# Designing a minibinder against UPF0235 protein EYG25_03725

The starting design is an 87-residue minibinder, modelled with its first strand and second helix lying against the archaeal UPF0235 protein EYG25_03725. Every structure and binding outcome here comes from computation rather than measurement.

Target sequence: MAGAALQAIEGGTLLTLRVAPGASRDALGEFNEWRGALAVRVSTPASSGRANRALLKLLERELRLEPGSAELLCGHRSRSKQVRLPLPYDEATNRLAEALR

Starting binder sequence: MPNRKHVTLQEKKNPNGEITYKLQYAEGVKVLHTVIVTVPKSASVLETYKKLAEAIEKVKDPEVKLRYMKFIAQQEIDSLEFELDNQ

Predicted complex (target, then binder):
Amino acid sequence: MAGAALQAIEGGTLLTLRVAPGASRDALGEFNEWRGALAVRVSTPASSGRANRALLKLLERELRLEPGSAELLCGHRSRSKQVRLPLPYDEATNRLAEALR
Amino acid sequence: MPNRKHVTLQEKKNPNGEITYKLQYAEGVKVLHTVIVTVPKSASVLETYKKLAEAIEKVKDPEVKLRYMKFIAQQEIDSLEFELDNQ
């Protein structure tokens, strides 16, 4: 269940991510129940600004969010990141489940 | 669970170049505790997480303190791993 990586917060829904570098393409991965995080594979080298923008764009596309509406809250220079999604918890859960099908 | 207890960390770069970290313990949208730490732009990962640990040591509620310690320990590891990725 995707719920371990998602949490209702002020202003939307928190998504906890674990980012793995070195992939050939950006892609959402699987939930890591141990970490309470969604794995995400990225191809962009780990320079903080460009890689983070690519990650947010991937999320916005996969979850059908308004461009620019996802916000990186922490982990700008970390494999572990927290992102605010501009969706209520239930909608974020539904869209994430659809994206991971 | 939309209303579970959780920790968030928000990083913001101040106009003067310093970075402010806001660590919060909340239940759903209800914020129960907040720690705020500011570090120079030049602070290393180790220096940053040392300041966070020092602030966390002052937390009186043992549950909140433990939750912060667990979150920050993992976040520090993941930040150090990120640095190794970028060597």
């Amino acid at each position: 269940m995707a719920g371990a990586a998602l949490q209702a917060i002020e202003g939307g829904t928190l998504l906890t991510l674990r980012v793995a570098p070195g992939a050939s393409r950006d892609a959402l991965g699987e939930f890591n129940e141990w970490r309470g995080a969604l794995a995400v594979r990225v191809s962009t080298p780990a320079s903080s600004g460009r890689a983070n923008r690519a990650l947010l764009k991937l999320l916005e596309r996969e979850l059908r969010l308004e461009p620019g509406s996802a916000e990186l809250l922490c982990g700008h220079r970390s494999r572990s990141k927290q992102v605010r999604l501009p969706l209520p918890y239930d909608e974020a859960t539904n869209r994430l489940a659809e994206a991971l099908r | 669970m939309p209303n579970r207890k959780h920790v968030t960390l928000q990083e913001k770069k101040n106009p003067n170049g310093e970075i402010t970290y806001k660590l919060q313990y909340a239940e759903g949208v209800k914020v129960l505790h907040t720690v705020i730490v500011t570090v120079p732009k030049s602070a290393s990962v180790l220096e940053t997480y040392k300041k966070l640990a020092e602030a966390i040591e002052k937390v009186k509620d043992p549950e909140v303190k433990l939750r912060y310690m667990k979150f920050i320990a993992q976040q520090e590891i993941d930040s150090l791993e990120f640095e190794l990725d970028n060597q």

Near the binder's N terminus, R4 hydrogen-bonds to target G3, L6 and Q7. Along the binder's strand, T8 rests on target L14, L9 meets target C74, and E11 lies against target L73 through H76. From the binder's helix, Q75 reaches target S78 and S80, F82 covers target A46, R77 and S78, and the acidic D78, E81 and D85 face the patch formed by target R18 and R79.

Each step makes substitutions in the working design, meaning the best binder so far, and is judged against it.

1. Problem: Is E11->D/Q75->L worth making? Solution: Probably not; binding is predicted to fall. The shorter D11 keeps hydrogen bonds to target L73 and H76, but loses the bond to G75 and the packing against C74 and H76. Binder L75 trades hydrogen bonds with target S78 and S80 for contact with C74. This step alone cannot divide the blame.

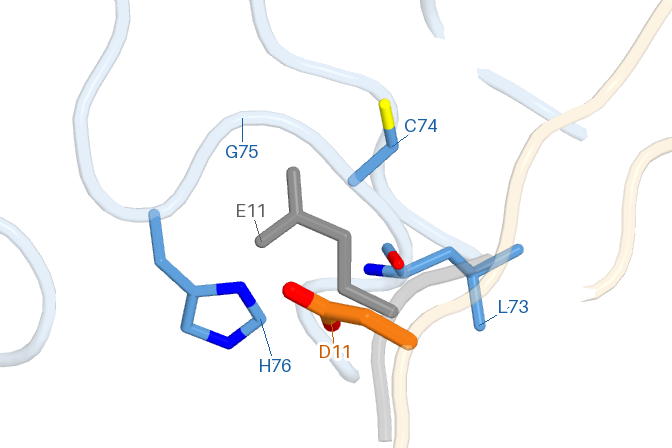
Binder E11->D, with the old side chain gray, the new one orange, and target L73, C74, G75 and H76 blue. Throughout, dashed lines are the polar contacts of just the one model drawn; only those that persist from model to model count as bonds in the text.

2. Problem: What does G28->F do to affinity for the target? Solution: It lowers the predicted affinity. Binder G28 sits in a loop that grazes target Q7, A8 and I9, and the new ring settles against A8. The added contact brings no net benefit, perhaps because the loop needs a backbone shape that glycine adopts most easily.

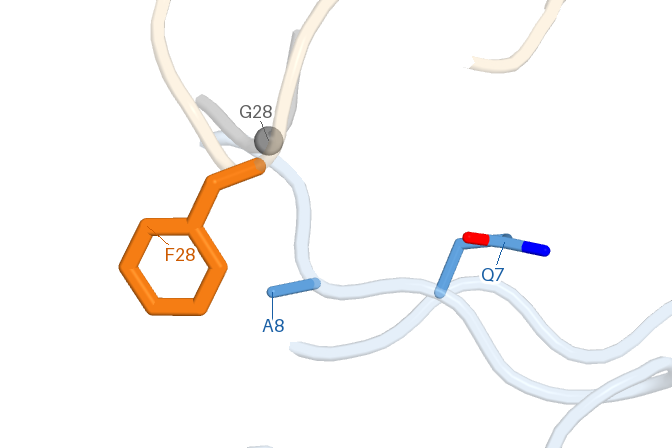
Binder G28->F beside target Q7 and A8.

3. Problem: Is binding diminished in the L9->M variant? Solution: No; it is predicted to be enhanced, and M9 enters the working design. Like leucine, methionine at this strand position lies against target C74 and hydrogen-bonds through its backbone to target Q82. These unchanged contacts do not explain the gain, though a flexible, unbranched side chain may fit the surface more comfortably.

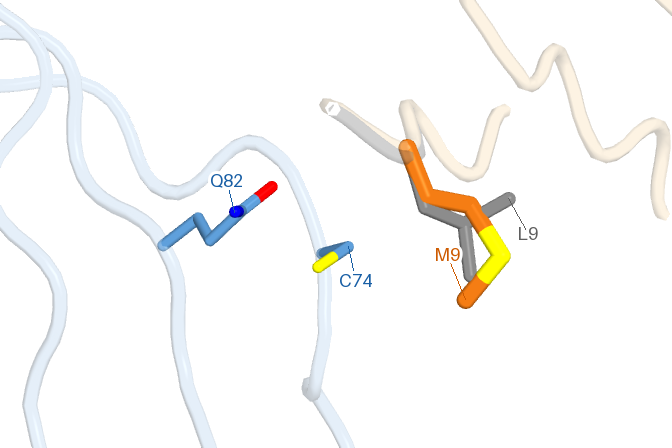
Binder L9->M with target C74 and Q82.

4. Problem: Would E11->H be worthwhile? Solution: Probably not; a large fall in binding is predicted. H11 still touches and hydrogen-bonds to target H76, but the backbone pairing with target L73 disappears, along with the contacts to C74 and G75. The ring may be unsettling the strand's alignment. A new backbone bond between binder P2 and target A8 does not compensate.

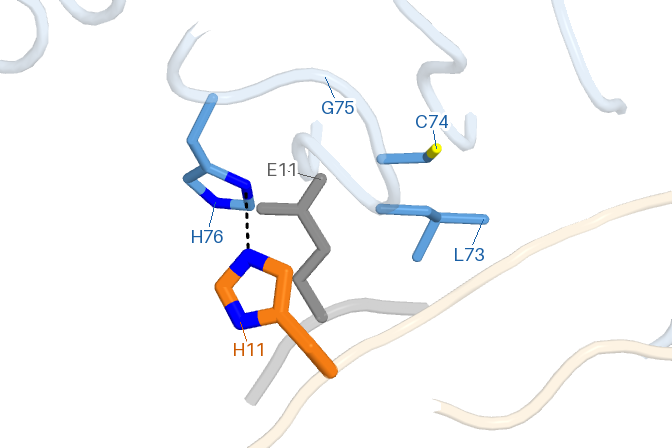
Binder E11->H near target L73 through H76.

5. Problem: How does Q75->L alone affect affinity? Solution: It reduces the computed affinity. From the binder's helix, glutamine hydrogen-bonds to target S78 and the backbone of S80, whereas leucine merely leans on S80. A hydrocarbon side chain offers these polar groups no partner, which plausibly accounts for the loss.

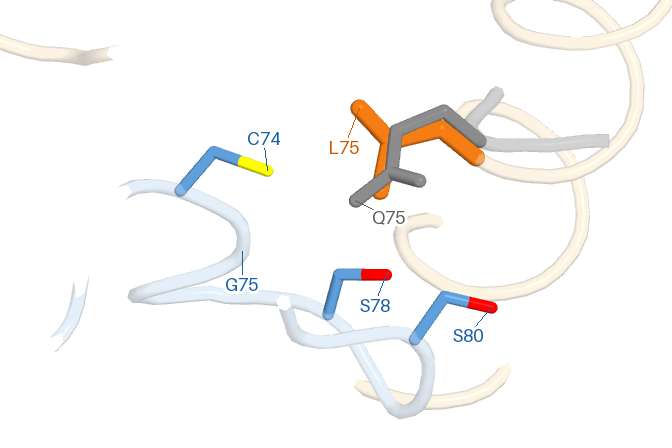
Binder Q75->L among target C74, G75, S78 and S80.

6. Problem: Does the E11->Q variant bind less well? Solution: Yes, according to the prediction. Q11 preserves the backbone pairing with target L73 and the contacts with H76, but lets go of C74 and G75. Binder Q75 also loses its bond to target S78. Since glutamine is about the size of glutamate, the carboxylate itself seems to matter, perhaps as an acceptor for the target's G75 backbone.

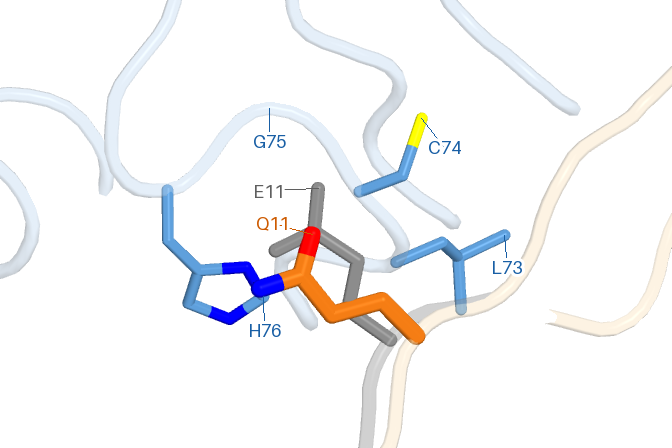
Binder E11->Q alongside target L73, C74, G75 and H76.

7. Problem: Is there a case for R4->H? Solution: Probably not; weaker binding is expected. In the binder's opening loop, arginine hydrogen-bonds to the backbone of target G3 and L6 and contacts A4 and Q7. Histidine holds only Q7, although binder P2 gains a backbone bond to target A8. Arginine's reach and spread of donors appear better suited to these backbone carbonyls.

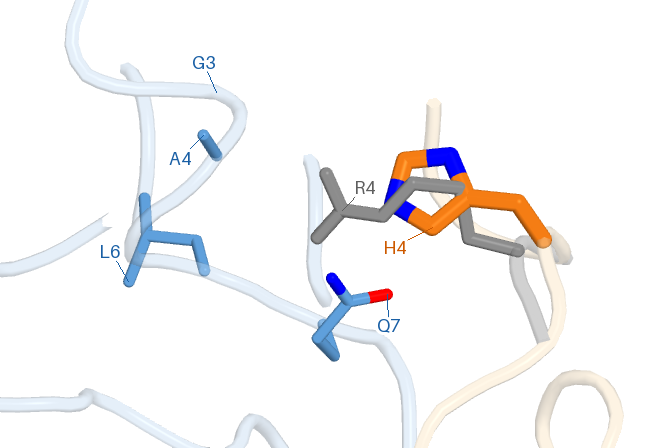
Binder R4->H with target G3, A4, L6 and Q7.

8. Problem: What happens to affinity with E11->S? Solution: It drops in the model. Of this position's contacts, only the backbone pairing with target L73 survives, so serine is apparently too short to engage target C74 through H76. In the binder's helix, Q75 swaps its bond with target S78 for one with S80, while binder D78 loses its own bond to that serine.

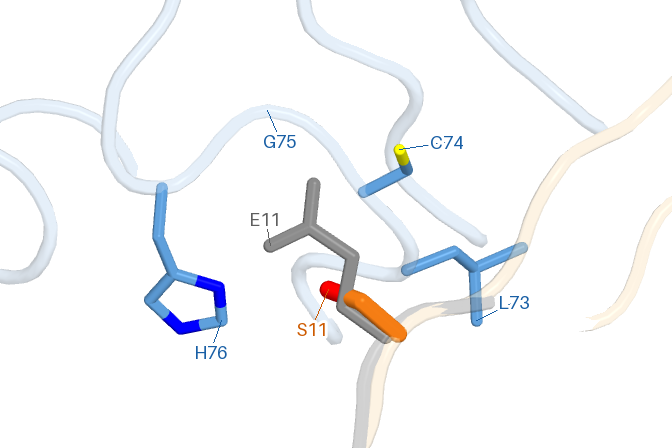
Binder E11->S beside target L73 through H76.

9. Problem: Is binding weakened by G28->L? Solution: Yes, it is predicted to weaken. Binder G28 only brushes target Q7 and A8, and leucine does no more than brush A8 and I9. The loop probably pays for giving up glycine's freedom and receives almost no packing in return.

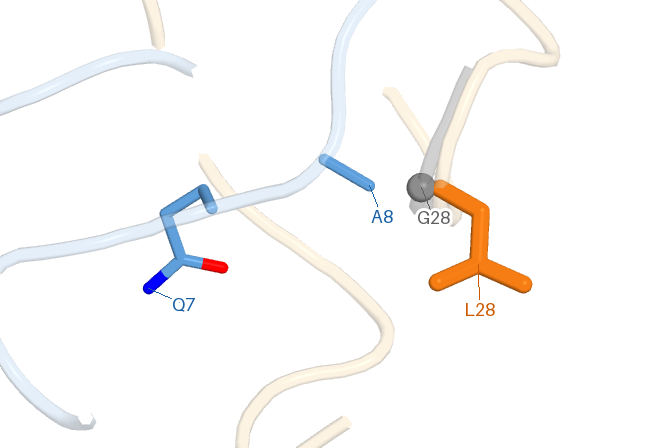
Binder G28->L near target Q7 and A8.

10. Problem: Is G28->V worth adopting? Solution: Probably not; predicted binding falls sharply. Glycine skims target Q7 and A8, but the valine variant cannot be placed reliably on the target, so there are no contacts to interpret. Valine branches close to the backbone and restricts its angles, which would fit a loop that depends on glycine.

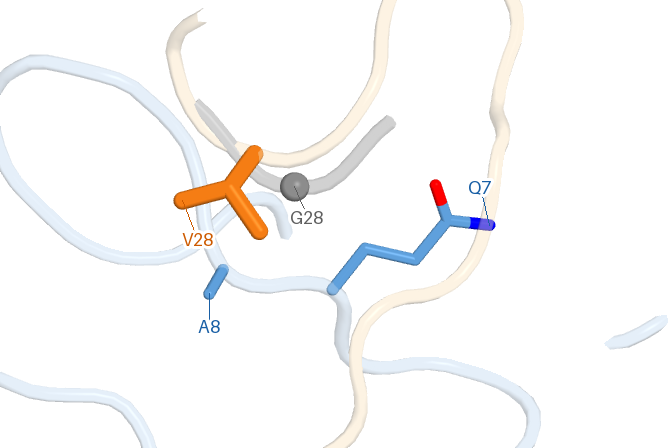
Binder G28->V with target Q7 and A8.

11. Problem: What does E11->M do to affinity? Solution: It lowers the modelled affinity. M11 keeps the backbone pairing with target L73 and rests on H76, but loses the hydrogen bonds to G75 and H76 and the packing on C74. Binder Q75 also loses its bonds to target S78 and S80. Length without a strongly polar tip seems insufficient here.

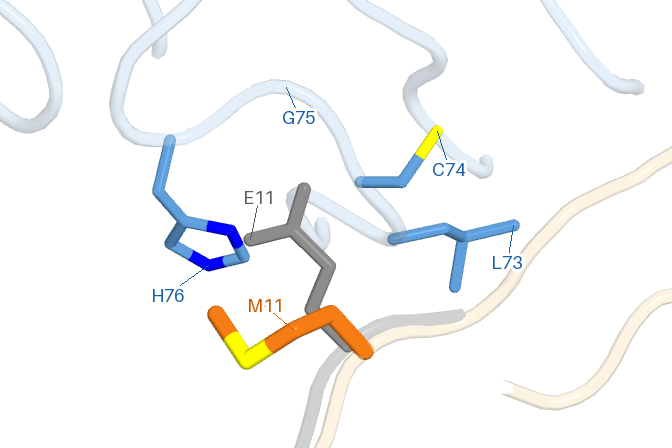
Binder E11->M near target L73, C74, G75 and H76.

12. Problem: Is binding diminished in the M9->I variant? Solution: Yes, it is predicted to be greatly diminished. I9 retains the packing on target C74 and the backbone bond to Q82, yet binder Q75 loses its hydrogen bonds to target S78 and S80. Branching next to the backbone may disturb how strand and helix sit together. That would match the predicted order of methionine, then leucine, then isoleucine.

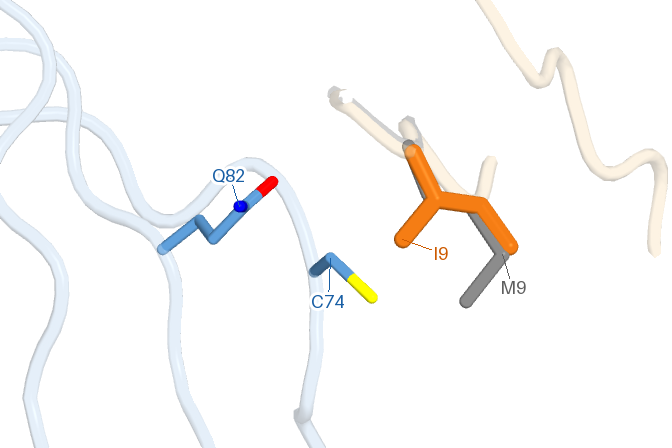
Binder M9->I beside target C74 and Q82.

13. Problem: Would Q75->E pay off? Solution: Probably not; a loss of binding is predicted. E75 hydrogen-bonds to target S80, but gives up glutamine's bonds to S78 and the S80 backbone. Binder D78 loses its bond to target S80, while binder M1 gains one to target Y89. Like leucine, glutamate lacks the amide's hydrogen-bond donor, which may be what this site prefers.

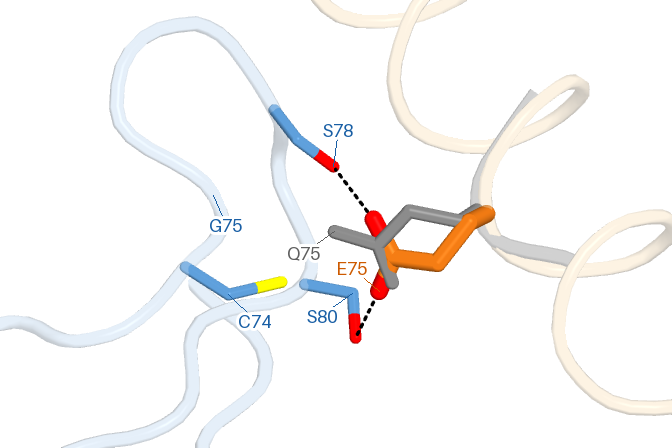
Binder Q75->E with target C74, G75, S78 and S80.

14. Problem: How does affinity respond to E81->K? Solution: It rises in the prediction, and K81 joins M9 in the working design. On the binder's helix, glutamate forms salt bridges with target R18 and R79. Lysine gives these up, still lies against R79, and brings a positive charge near R18, which would ordinarily be unfavorable. Binder M1 gains a backbone bond to target Y89, but that also appears in the unsuccessful step 13. The contacts do not explain this gain.

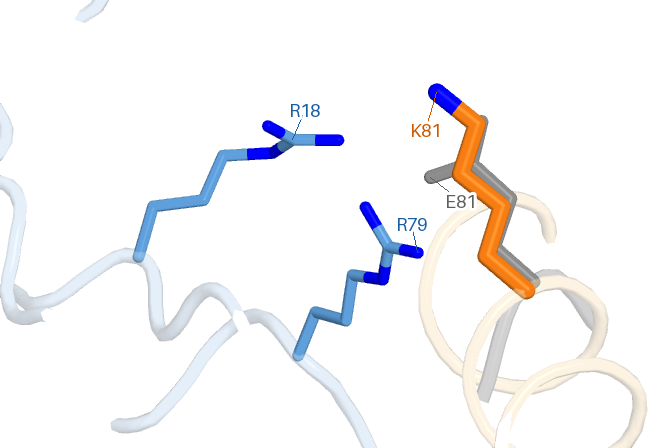
Binder E81->K beside target R18 and R79.

15. Problem: Does Q10->E diminish binding? Solution: No; predicted binding is about the same, and the working design keeps Q10. This strand glutamine makes only glancing contact with target E71, L73 and C74. Glutamate sits more closely on target L73 but approaches the negative charge of E71, so the effects may cancel.

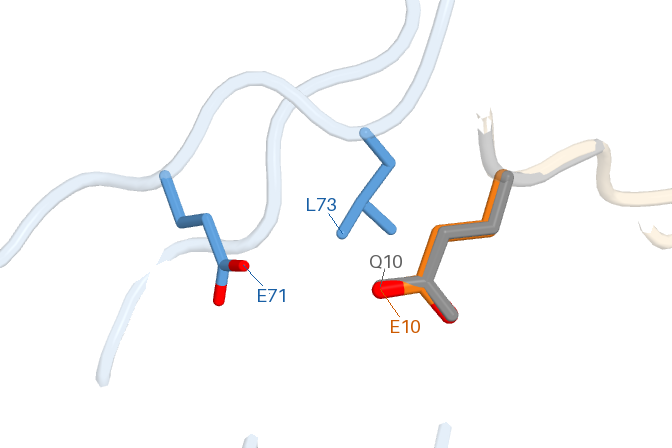
Binder Q10->E near target E71 and L73.

16. Problem: Is M1->S/T8->Y worth making? Solution: Probably, yes. A gain in binding is predicted, and both substitutions enter the working design. S1 loses the backbone bond to target Y89, while Y8 spans target I9 and L14, where threonine packs only against L14. Binder H6 and V29 gain contacts with target A8, binder V7 loses its bond to target Q82, and binder K81 nears the like-charged target R35. Covering more hydrophobic surface with a ring is a plausible cause, but neither substitution is tested alone.

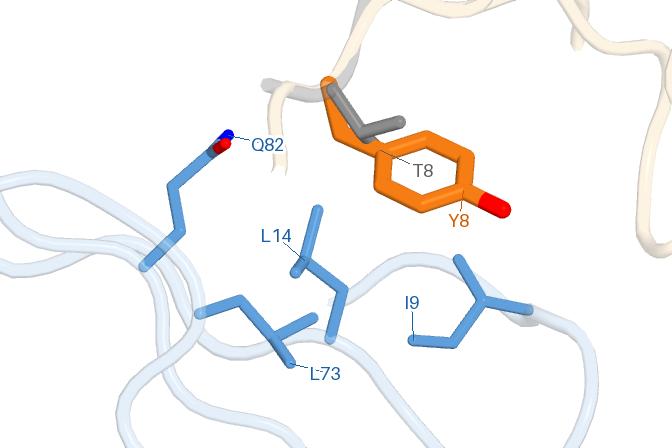
Binder T8->Y among target I9, L14, L73 and Q82.

The best design overall carries M1->S/T8->Y/L9->M/E81->K. It is predicted to bind far better than the starting design, and its interface is modelled with confidence.

Final binder sequence: SPNRKHVYMQEKKNPNGEITYKLQYAEGVKVLHTVIVTVPKSASVLETYKKLAEAIEKVKDPEVKLRYMKFIAQQEIDSLKFELDNQ

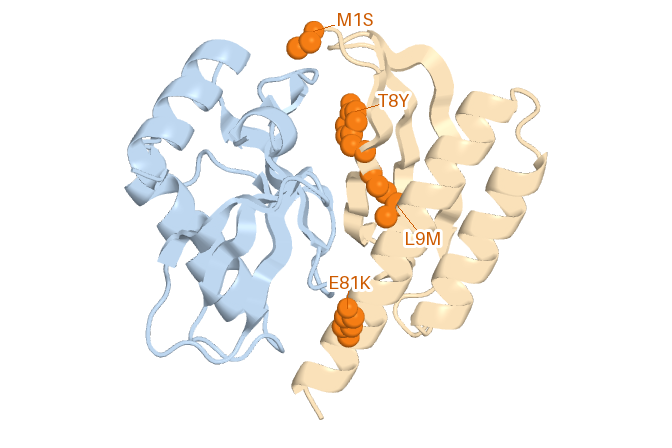
The whole final complex, with the target pale blue, the binder pale orange, and side chains that differ from the start as orange spheres.

What, then, does this target want from a binder? Along the binder's strand, the predictions favor unbranched methionine at position 9 against target C74, and glutamate at 11, the only residue tried there that engages all of target L73 through H76. Tyrosine at 8 covers target I9 and L14, though its benefit is seen only together with serine at 1. Position 10 tolerates glutamine or glutamate. In the binder's loops, the predictions favor arginine at 4 to reach the target's backbone, and glycine at 28.

On the binder's helix, they favor glutamine's amide at 75 and, for unclear reasons, lysine over glutamate at 81. Binder D78 and D85 form salt bridges with target R18 and R79 respectively, and binder F82 supplies aromatic packing, although none of these is varied. The predictions argue against replacing binder R4, E11, G28 or Q75, and most strongly against isoleucine at 9, histidine at 11 and valine at 28.